# Mutating a nanobody against a Roseibacterium pyruvyl transferase

The target was a polysaccharide pyruvyl transferase family protein from Roseibacterium persicicum.

Target sequence, possibly a single domain: MTPQVRRFGPEVRFSAVRGPLTRGMVEGMPALPMGDPGILVSEIWPAASAEKAYSVGLVPHQSQVGDPLWKALNEATPASILIDLTNPDINRTFDLFSKCEMIVSTSLHGLIFADAYGIPNVWAAYRDIHPAEAFKFYDYFSSIRRRQFRRLEILHCNRNLTAISPELIDTSHFARVGEYKNRIAAAFPSHLKA

Starting nanobody, numbered sequentially along the chain: QVQLVESGGGLVQAGDSLTLSCAASGRTSSIYSLGWFRQHPGKEREFVASIKVIGGYTYYADSVKGRFTISRDDVKNMVYLQMNSLKPEDTAVYYCAASTTIFQRRMTGDYDYWGQGTQVTVSS

This is the structural model for those sequences.
């Protein structure tokens, strides 16, 4: 029998604080581990396929899913797939991630899920990002010590993604992902007692 | 603005091993894929292997899977093709190629820069 994998249902609420900035703003929270519990998706839904089928997965923020710009970007970018994180079929969603060589995401969870599967990824902006939304990204980046904070400005990409500057892609934090997964996993039993 | 120079070709016997090298120079920061193609006499160039700069993913033609290994040295801007268990049908001119786009890595049209080629001949 294989070891039992801890399962997170589609509506599981994560108790760990996202990063040091968020932790500082949530007064009274005891020594909860820094990091986003979404990093654990690879433990719940291990990668289903070793073969890459897409050069880039396009992951819009949930507020942008209906915007026709994304369909146009997908159609204009060869070997791309549009991944909708609001799709309730979670197994299909993470299978699509594992089939991508790279993720370009305006969604924070798009970046977190890519990190969980060890997939190179790019933080993208669709329009000017509200400062409160940008704070969540910086908070996560701090928690996993991601060094590159520059964004790909999608509206400046000639409506397709045939080339992405390598400076926008940072995988140096991948060596630390296993440590973060373990730290976050250890925190779940504490919160489940509540 | 990318130059590719192959080396390491030659004459070997069936069952032998050979390593091809490709040195990339110029605007190498724009390269997303490096690959090897080969051309048999009288035939079109065919895909052999490729490696993605980002992610390090490798891809192989079915005819070479398990015998050939592509690898890359990021510091030296080198790509290598280790060819083991060579067969007479591996006889061809081998070309190093580079792509500046993030998509498709198996078709000759996916590659923007090409080396001059190096001959590999596998006898008996």
């Amino acid at each position: 029998m294989t070891p039992q994998v801890r399962r997170f249902g589609p509506e599981v609420r994560f108790s760990a604080v996202r990063g040091p900035l968020t932790r500082g703003m949530v007064e009274g929270m005891p020594a909860l581990p820094m990091g986003d519990p979404g990093i654990l998706v690879s433990e719940i839904w291990p990668a289903a396929s070793a073969e890459k089928a897409y050069s880039v997965g396009l992951v819009p923020h949930q507020s942008q899913v209906g915007d026709p710009l994304w369909k146009a970007l997908n159609e204009a970018t060869p070997a791309s797939i549009l991944i909708d994180l609001t799709n309730p079929d979670i197994n299909r969603t993470f299978d699509l991630f594992s089939k991508c060589e790279m993720i370009v995401s305006t969604s924070l969870h798009g970046l977190i899920f890519a990190d969980a599967y060890g997939i190179p990824n790019v933080w993208a902006a669709y329009r000017d990002i509200h400062p409160a939304e940008a704070f969540k990204f910086y908070d996560y980046f701090s928690s996993i010590r991601r060094r590159q904070f520059r964004r790909l400005e999608i509206l400046h990409c000639n409506r397709n993604l045939t080339a992405i500057s390598p400076e926008l892609i940072d995988t140096s934090h991948f060596a630390r992902v296993g440590e973060y997964k373990n730290r976050i996993a250890a925190a779940f039993p504490s919160h489940l007692k509540a | 603005q990318v130059q590719l120079v192959e080396s390491g070709g030659g004459l070997v016997q069936a069952g032998d091993s050979l390593t091809l090298s490709c040195a990339a120079s110029g605007r190498t920061s724009s390269i997303y894929s490096l690959g090897w193609f080969r051309q048999h006499p009288g035939k079109e160039r065919e895909f052999v292997a490729s490696i993605k700069v980002i992610g390090g993913y490798t891809y192989y033609a079915d005819s070479v899977k398990g015998r050939f290994t592509i690898s890359r040295d990021d510091v030296k801007n080198m790509v290598y093709l280790q060819m083991n268990s060579l067969k007479p049908e591996d006889t061809a001119v081998y070309y190093c190629a580079a792509s500046t786009t993030i998509f498709q890595r198996r078709m000759t049209g996916d590659y923007d820069y090409w080396g001059q080629g190096t001959q590999v001949t596998v006898s008996s």

Every structure and every effect on binding here is a computational prediction, not a measurement.

1. The first variant was Y57V. The binder's Tyr57, in CDR2, lay against the target's Lys52 and Glu101 and hydrogen-bonded to the backbone of that glutamate. The change sharply decreased predicted affinity, and the starting sequence remained the working design. The model could no longer place the nanobody reliably. Valine is short and has no hydroxyl, so it probably could not stand in for tyrosine's reach or polar tip.

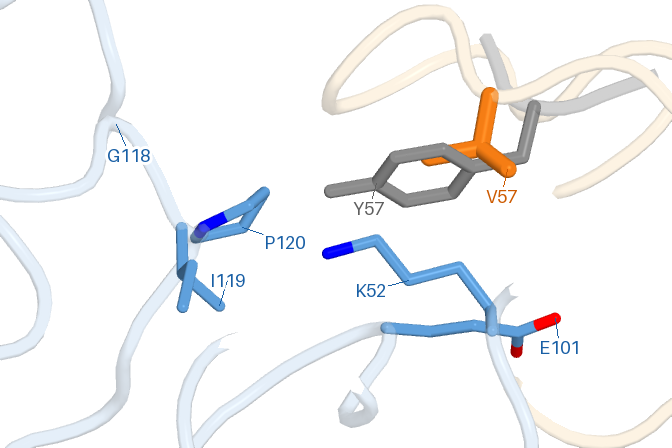
Y57V near the target's Lys52, Glu101 and Pro120, with the old side chain in gray, the new one in orange and target residues in blue. Only one of the repeated predictions is pictured each time, with dashes for its possible hydrogen bonds; some don't hold up in repeat predictions, and the text doesn't count them.

2. Next came Y32E + G55R. In CDR1, Tyr32 touched the target's Ala163 and Ile164 and hydrogen-bonded to the Ile164 backbone, while Gly55 in CDR2 only grazed the target's Pro120. By the model's reckoning, this was a far weaker binder than the working design. No dependable complex emerged. A charge beside nonpolar residues or a long arginine in place of glycine could each have been responsible.

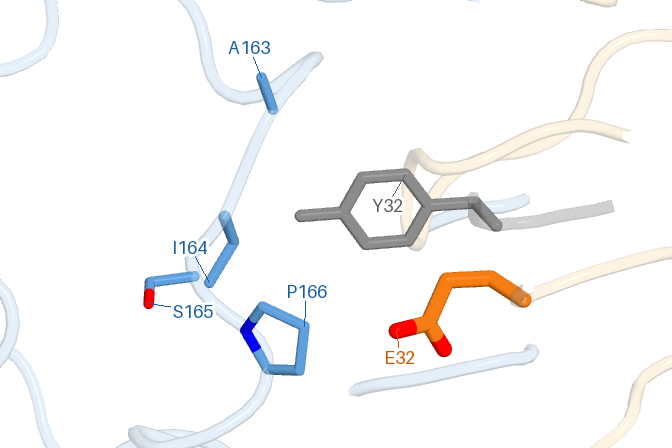
Y32E beside the target's Ala163, Ile164, Ser165 and Pro166.

3. Y59W changed a CDR2 tyrosine that rested on the target's Lys52 and hydrogen-bonded to its Glu101. Predicted binding dropped steeply, leaving the nanobody's position uncertain. Tryptophan is aromatic too, but it is wider and lacks the hydroxyl, so it may have been unable to reproduce the bond to the glutamate.

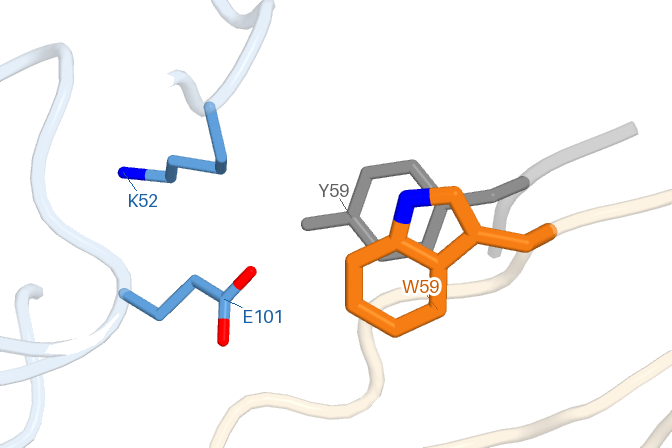
Y59W with the target's Lys52 and Glu101.

4. I54V + T101S shortened Ile54 in CDR2, which contacted the target's Pro120 and Ile169, and Thr101 in CDR3, which contacted its Thr162. The pair lowered predicted binding and was set aside. Val54 kept the same partners, while Ser101 hardly reached Thr162. Some contacts formed elsewhere, but the binder's Tyr32 lost its hold on the target's Ile164, and its Ile102 left the target's Val56. These indirect losses may have mattered more than the trimmed side chains themselves.

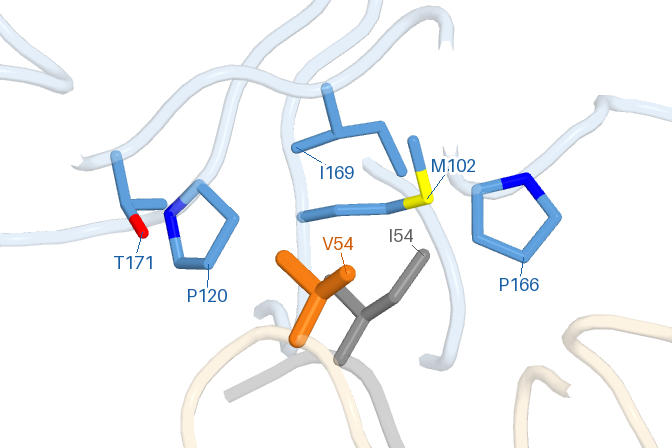
I54V among the target's Pro120, Pro166 and Ile169.

5. F103R replaced a CDR3 phenylalanine that leaned on the target's Pro78 and Thr162. With this mutation, the modelled association seemed to improve, and the variant became the working design. Arg103 gave up those contacts and hydrogen-bonded through its backbone to the target's Ser55. Nearby, the binder's Gln104 reached the target's Ala79, and its Arg105 formed a salt bridge with the target's Glu51. Since the new bond at 103 used the backbone, the benefit may have come from the loop settling differently without the ring.

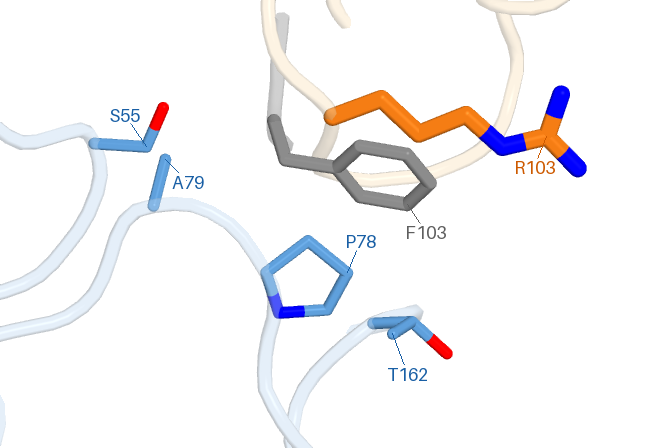
F103R near the target's Ser55, Pro78, Ala79 and Thr162.

6. I102L altered the CDR3 residue that nestled against the target's Val56, Thr162 and Ile164 and shared a backbone-to-backbone hydrogen bond with Thr162. The change decreased predicted affinity and was not kept. Leu102 preserved the Thr162 interactions but traded Val56 and Ile164 for the target's Met102. The binder also lost its Arg103 bond to Ser55 and its Arg105 bridge to Glu51. Isoleucine branches closer to the backbone than leucine, and that shape apparently suited this hydrophobic patch better.

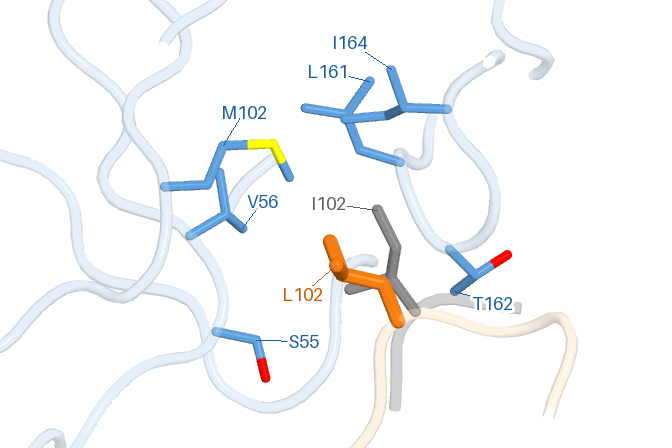
I102L among the target's Val56, Met102, Thr162 and Ile164.

7. In the working design, Tyr32 touched the target's Ala163 and bonded to its Ile164 backbone, while Thr101 only skimmed its Thr162. The model rated Y32W + T101S a stronger binder, and both mutations were carried forward. Trp32 kept the backbone bond and spread across the target's Met102, Ile164, Ser165, Pro166 and Ile169. The binder's Ser29 gained a hydrogen bond to the target's Glu167, and its Ile54 reached Pro166, although the contacts that F103R had brought to residues 103 to 105 disappeared. Ser101 remained marginal, making the broader ring the likelier contributor, though it was not tested alone.

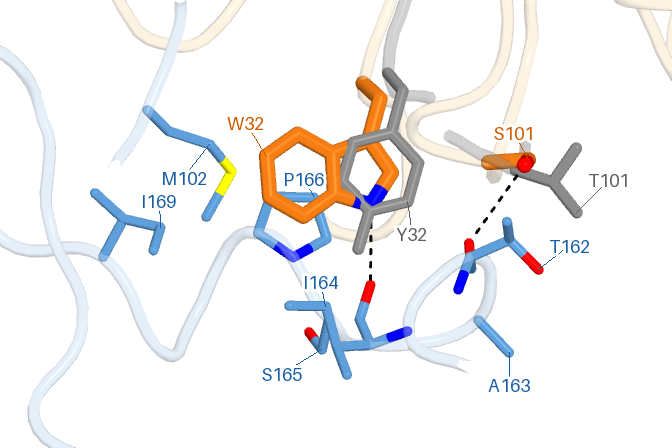
Y32W + T101S with the target's Met102, Thr162, Ile164, Pro166 and Ile169.

8. Y57S returned to the tyrosine that lay along the target's Lys52 and Glu101 and bonded to the Glu101 backbone. Predicted binding fell a long way, so Tyr57 stayed. Ser57 scarcely met either residue, and the binder's Arg105 lost a salt bridge it had been making with Glu101. Serine has a hydroxyl, but presumably holds it too close to the main chain to do tyrosine's job.

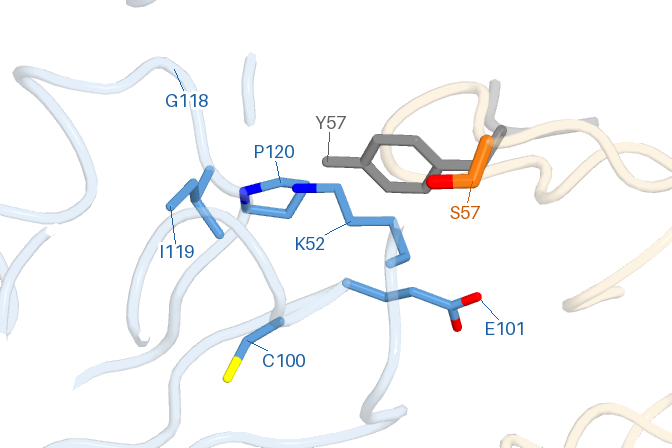
Y57S near the target's Lys52, Glu101 and Pro120.

9. T100N + I102K changed two CDR3 residues. Thr100 just brushed the target's Thr162, whereas Ile102 contacted its Val56, Leu161 and Thr162 and made backbone hydrogen bonds to its Ser55 and Thr162. The combination greatly lowered predicted binding, and the model found no convincing arrangement for the complex. Putting a charged lysine into a hydrophobic patch is the more obvious suspect, but the asparagine cannot be ruled out.

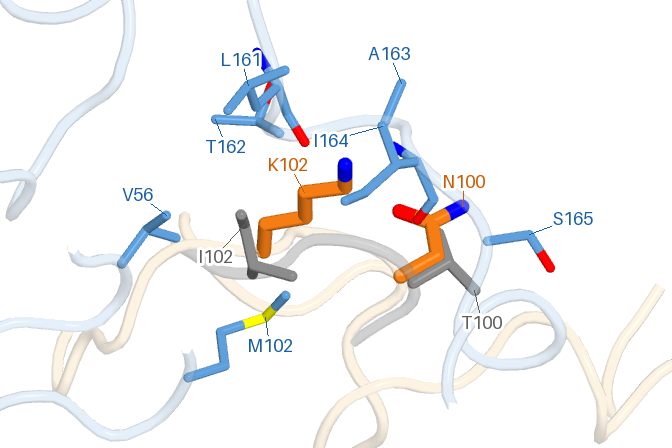
T100N + I102K laid onto the earlier design's pose, near the target's Val56, Leu161, Thr162 and Ile164.

10. Before I54Y + S101D, the binder's Ile54 sat among the target's Pro120, Pro166 and Ile169, and its Ser101 made only glancing contact with the target's Thr162. With these mutations, the modelled association seemed to deteriorate, and neither was kept. Tyr54 retained those partners and Asp101 pressed closer to Thr162, but the binder's Tyr57 lost its bond to the target's Glu101 backbone. The larger ring may have nudged CDR2, though the new charge could also have carried a cost.

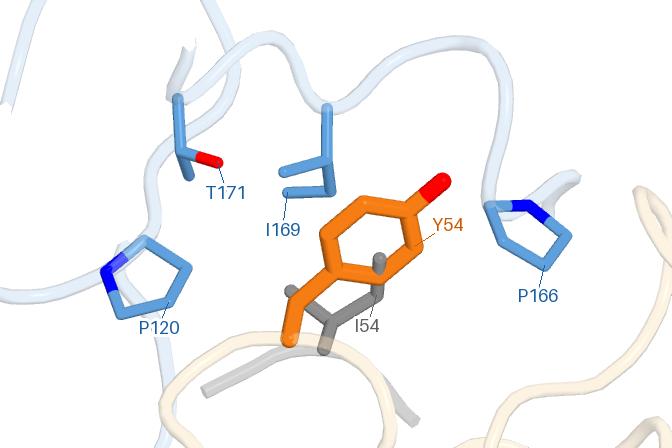
I54Y among the target's Pro120, Pro166 and Ile169.

11. Y57R + R105H involved two binder residues that met the target's Glu101: Tyr57 bonded to its backbone while also touching the target's Lys52, and Arg105 supplied a salt bridge. The changes decreased predicted affinity and were dropped. Arg57 touched only that lysine, His105 hardly reached Glu101, and the binder's own Lys52 lost its salt bridge to the glutamate. New CDR3 contacts did not appear to make up for the unravelling of this polar network.

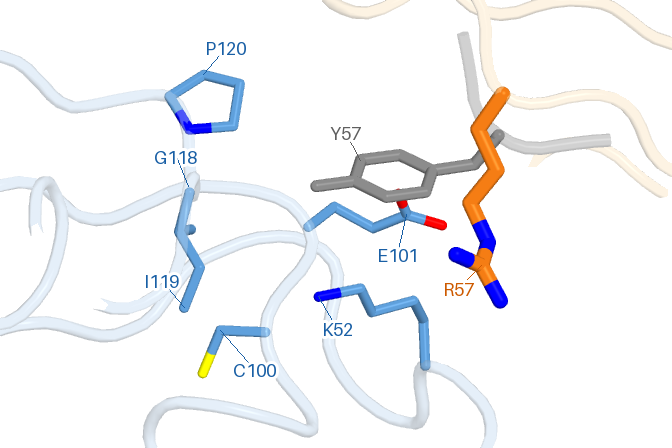
Y57R near the target's Lys52, Glu101 and Pro120.

12. W32Y + R103F restored two starting residues while leaving Ser101 in place. Trp32 had covered the target's Met102, Ile164, Ser165, Pro166 and Ile169, and Arg103 had touched its Thr162. The model judged this a much weaker binder than the working design. Tyr32 held only Pro166 and Ile169, without the Ile164 backbone bond, and the binder's Ser29 let go of the target's Glu167. Phe103 contacted the target's Ser55, Val56, Thr77, Leu161 and Thr162, so a wider footprint in CDR3 was not enough. The result also suggested that Ser101 alone did not explain the earlier gain.

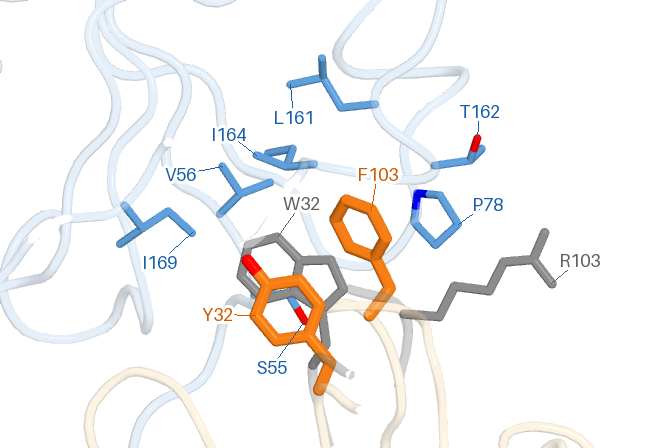
W32Y + R103F with the target's Ser55, Val56, Leu161, Thr162, Ile164 and Ile169.

13. S30F + T100Q enlarged two peripheral residues, Ser30 in CDR1 and Thr100 in CDR3, which just grazed the target's Pro166 and Thr162 respectively. Predicted binding stayed about level, and the working design was unchanged. Phe30 settled against the target's Ser165, while Gln100 remained at the fringe. Both positions seemed to have room for a bigger side chain, with little to gain from these particular ones.

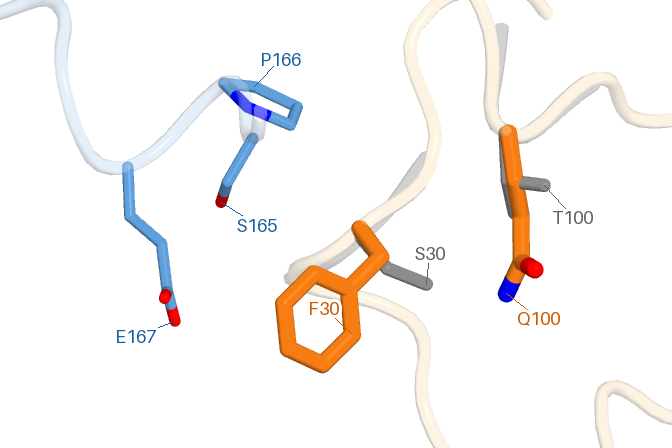
S30F + T100Q, with the target's Ser165, Pro166 and Glu167.

14. R103T + Q104G shrank neighboring CDR3 residues. Arg103 rested on the target's Thr162, and Gln104 had no consistent partner. Together they raised predicted binding, giving a new working design. Thr103 contacted the target's Pro78, Gly104 stayed clear of the target, and the binder's Arg105 gained a hydrogen bond to the backbone of the target's Lys52. A compact threonine followed by a flexible glycine may have let the loop position Arg105 better, although their contributions could not be separated.

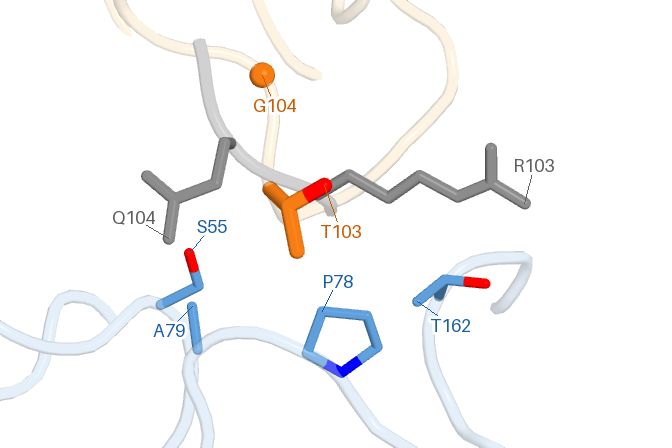
R103T + Q104G near the target's Ser55, Pro78, Ala79 and Thr162.

15. Y59F removed just the hydroxyl from the binder's Tyr59, which was hydrogen-bonded to the target's Glu101. The modelled association seemed to weaken, so the tyrosine stayed. Phe59 made little contact with the glutamate, and the binder's Lys52 lost its close packing against it. Taken with Y59W, this suggested that the position needed the hydroxyl as well as a ring.

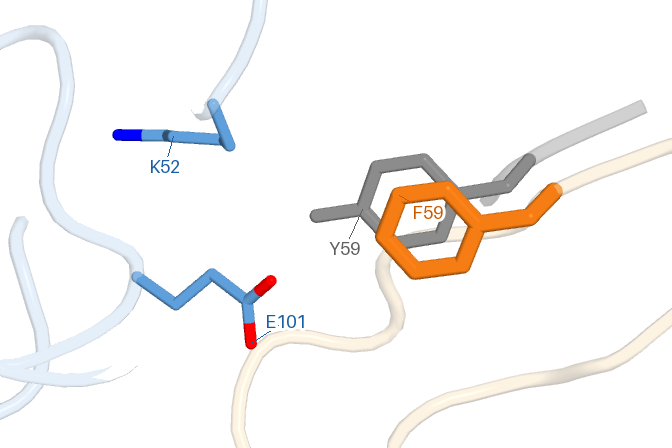
Y59F with the target's Lys52 and Glu101.

16. W32Y + I54L changed two residues that shared the target's Pro166. Trp32 also covered the target's Met102, Ile164 and Ser165, and Ile54 also met its Pro120 and Ile169. The pair markedly decreased predicted affinity and was discarded. Tyr32 retained only the hydrogen bond to the Ile164 backbone, and Leu54 no longer reached Pro166. The binder's Tyr57 also lost its bond to the target's Glu101. Despite some gains elsewhere, thinner coverage around Pro166 probably loosened the fit.

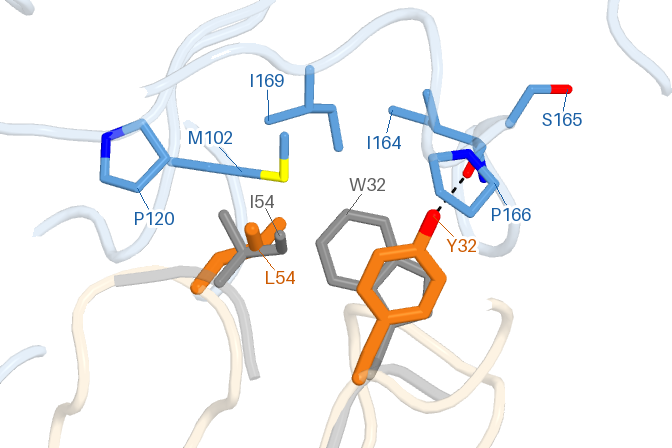
W32Y + I54L among the target's Met102, Pro120, Ile164, Pro166 and Ile169.

17. I54L + T103G altered the isoleucine lying among the target's Pro120, Pro166 and Ile169 and the threonine touching its Pro78. By the model's reckoning, this was a weaker binder than the working design, which stayed as it was. Leu54 again missed Pro166, and Gly103 only brushed the target's Ser55 and Pro78. The binder's Ile102 also lost its packing and backbone bond with the target's Thr162. Consecutive glycines at 103 and 104 may have left CDR3 too loose, though the leucine could share the blame.

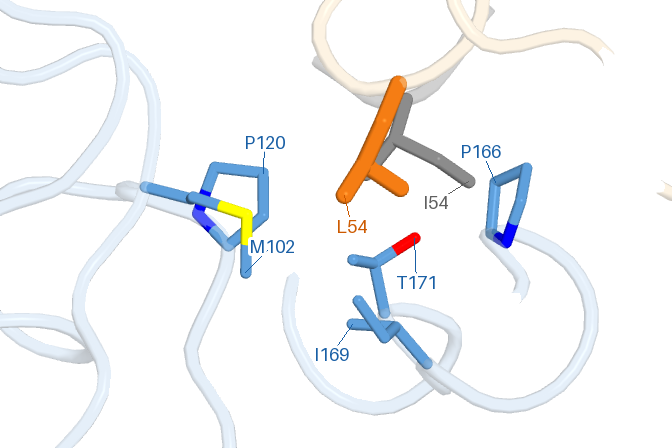
I54L among the target's Pro120, Pro166 and Ile169.

18. I54D + Y59F replaced the binder's Ile54, still against the target's Pro120, Pro166 and Ile169, and its Tyr59, still bonded to the target's Glu101. Predicted binding dropped sharply, and the model could not settle on a trustworthy complex. Y59F alone had been less damaging, so the aspartate probably added its own penalty by bringing a charge to a nonpolar surface.

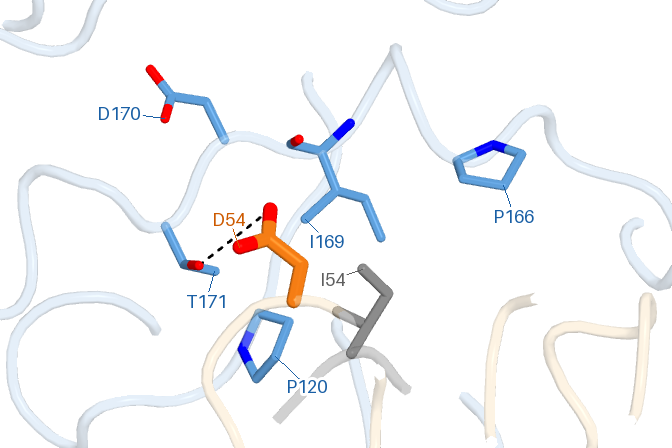
I54D near the target's Pro120, Pro166, Ile169 and Asp170.

The best design overall was variant 14, which differed from the start by Y32W + T101S + F103T + Q104G. It was predicted to bind far better than the starting nanobody, with a confidently modelled interface.

Final sequence: QVQLVESGGGLVQAGDSLTLSCAASGRTSSIWSLGWFRQHPGKEREFVASIKVIGGYTYYADSVKGRFTISRDDVKNMVYLQMNSLKPEDTAVYYCAASTSITGRRMTGDYDYWGQGTQVTVSS

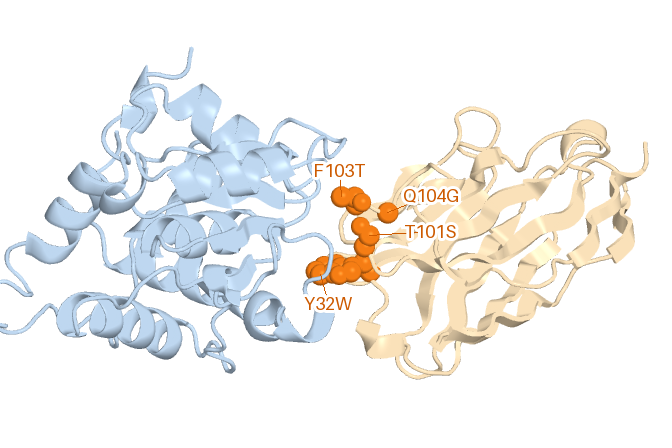
The whole final complex, with the target in pale blue, the binder in pale orange and side chains that differ from the start as orange spheres.

For this target, the predictions favor close hydrophobic packing beside a polar network. On the hydrophobic side, the binder's Trp32 covered the target's Met102 and the stretch from Ile164 to Pro166 while bonding to the Ile164 backbone. Isoleucine was favored at binder position 54, against the target's Pro120, Pro166 and Ile169, and at 102, against its Val56, Leu161 and Thr162. Every variant that replaced either isoleucine fared worse, although position 54 was never changed alone.

The polar network centered on the target's Glu101. There the predictions favor tyrosines at binder positions 57 and 59 for hydrogen bonds, with the binder's Lys52 and Arg105 supplying salt bridges. At the edges, the binder's Ser29 bonded to the target's Glu167, and its Arg106 paired with the target's Glu51. In CDR3, a compact Thr103 followed by Gly104 did best, while positions 30 and 100 looked tolerant.

The predictions argue against charges at binder positions 32, 54 and 102, against replacing Tyr57 or Tyr59, and against choosing phenylalanine at 103 simply because it touches more of the target.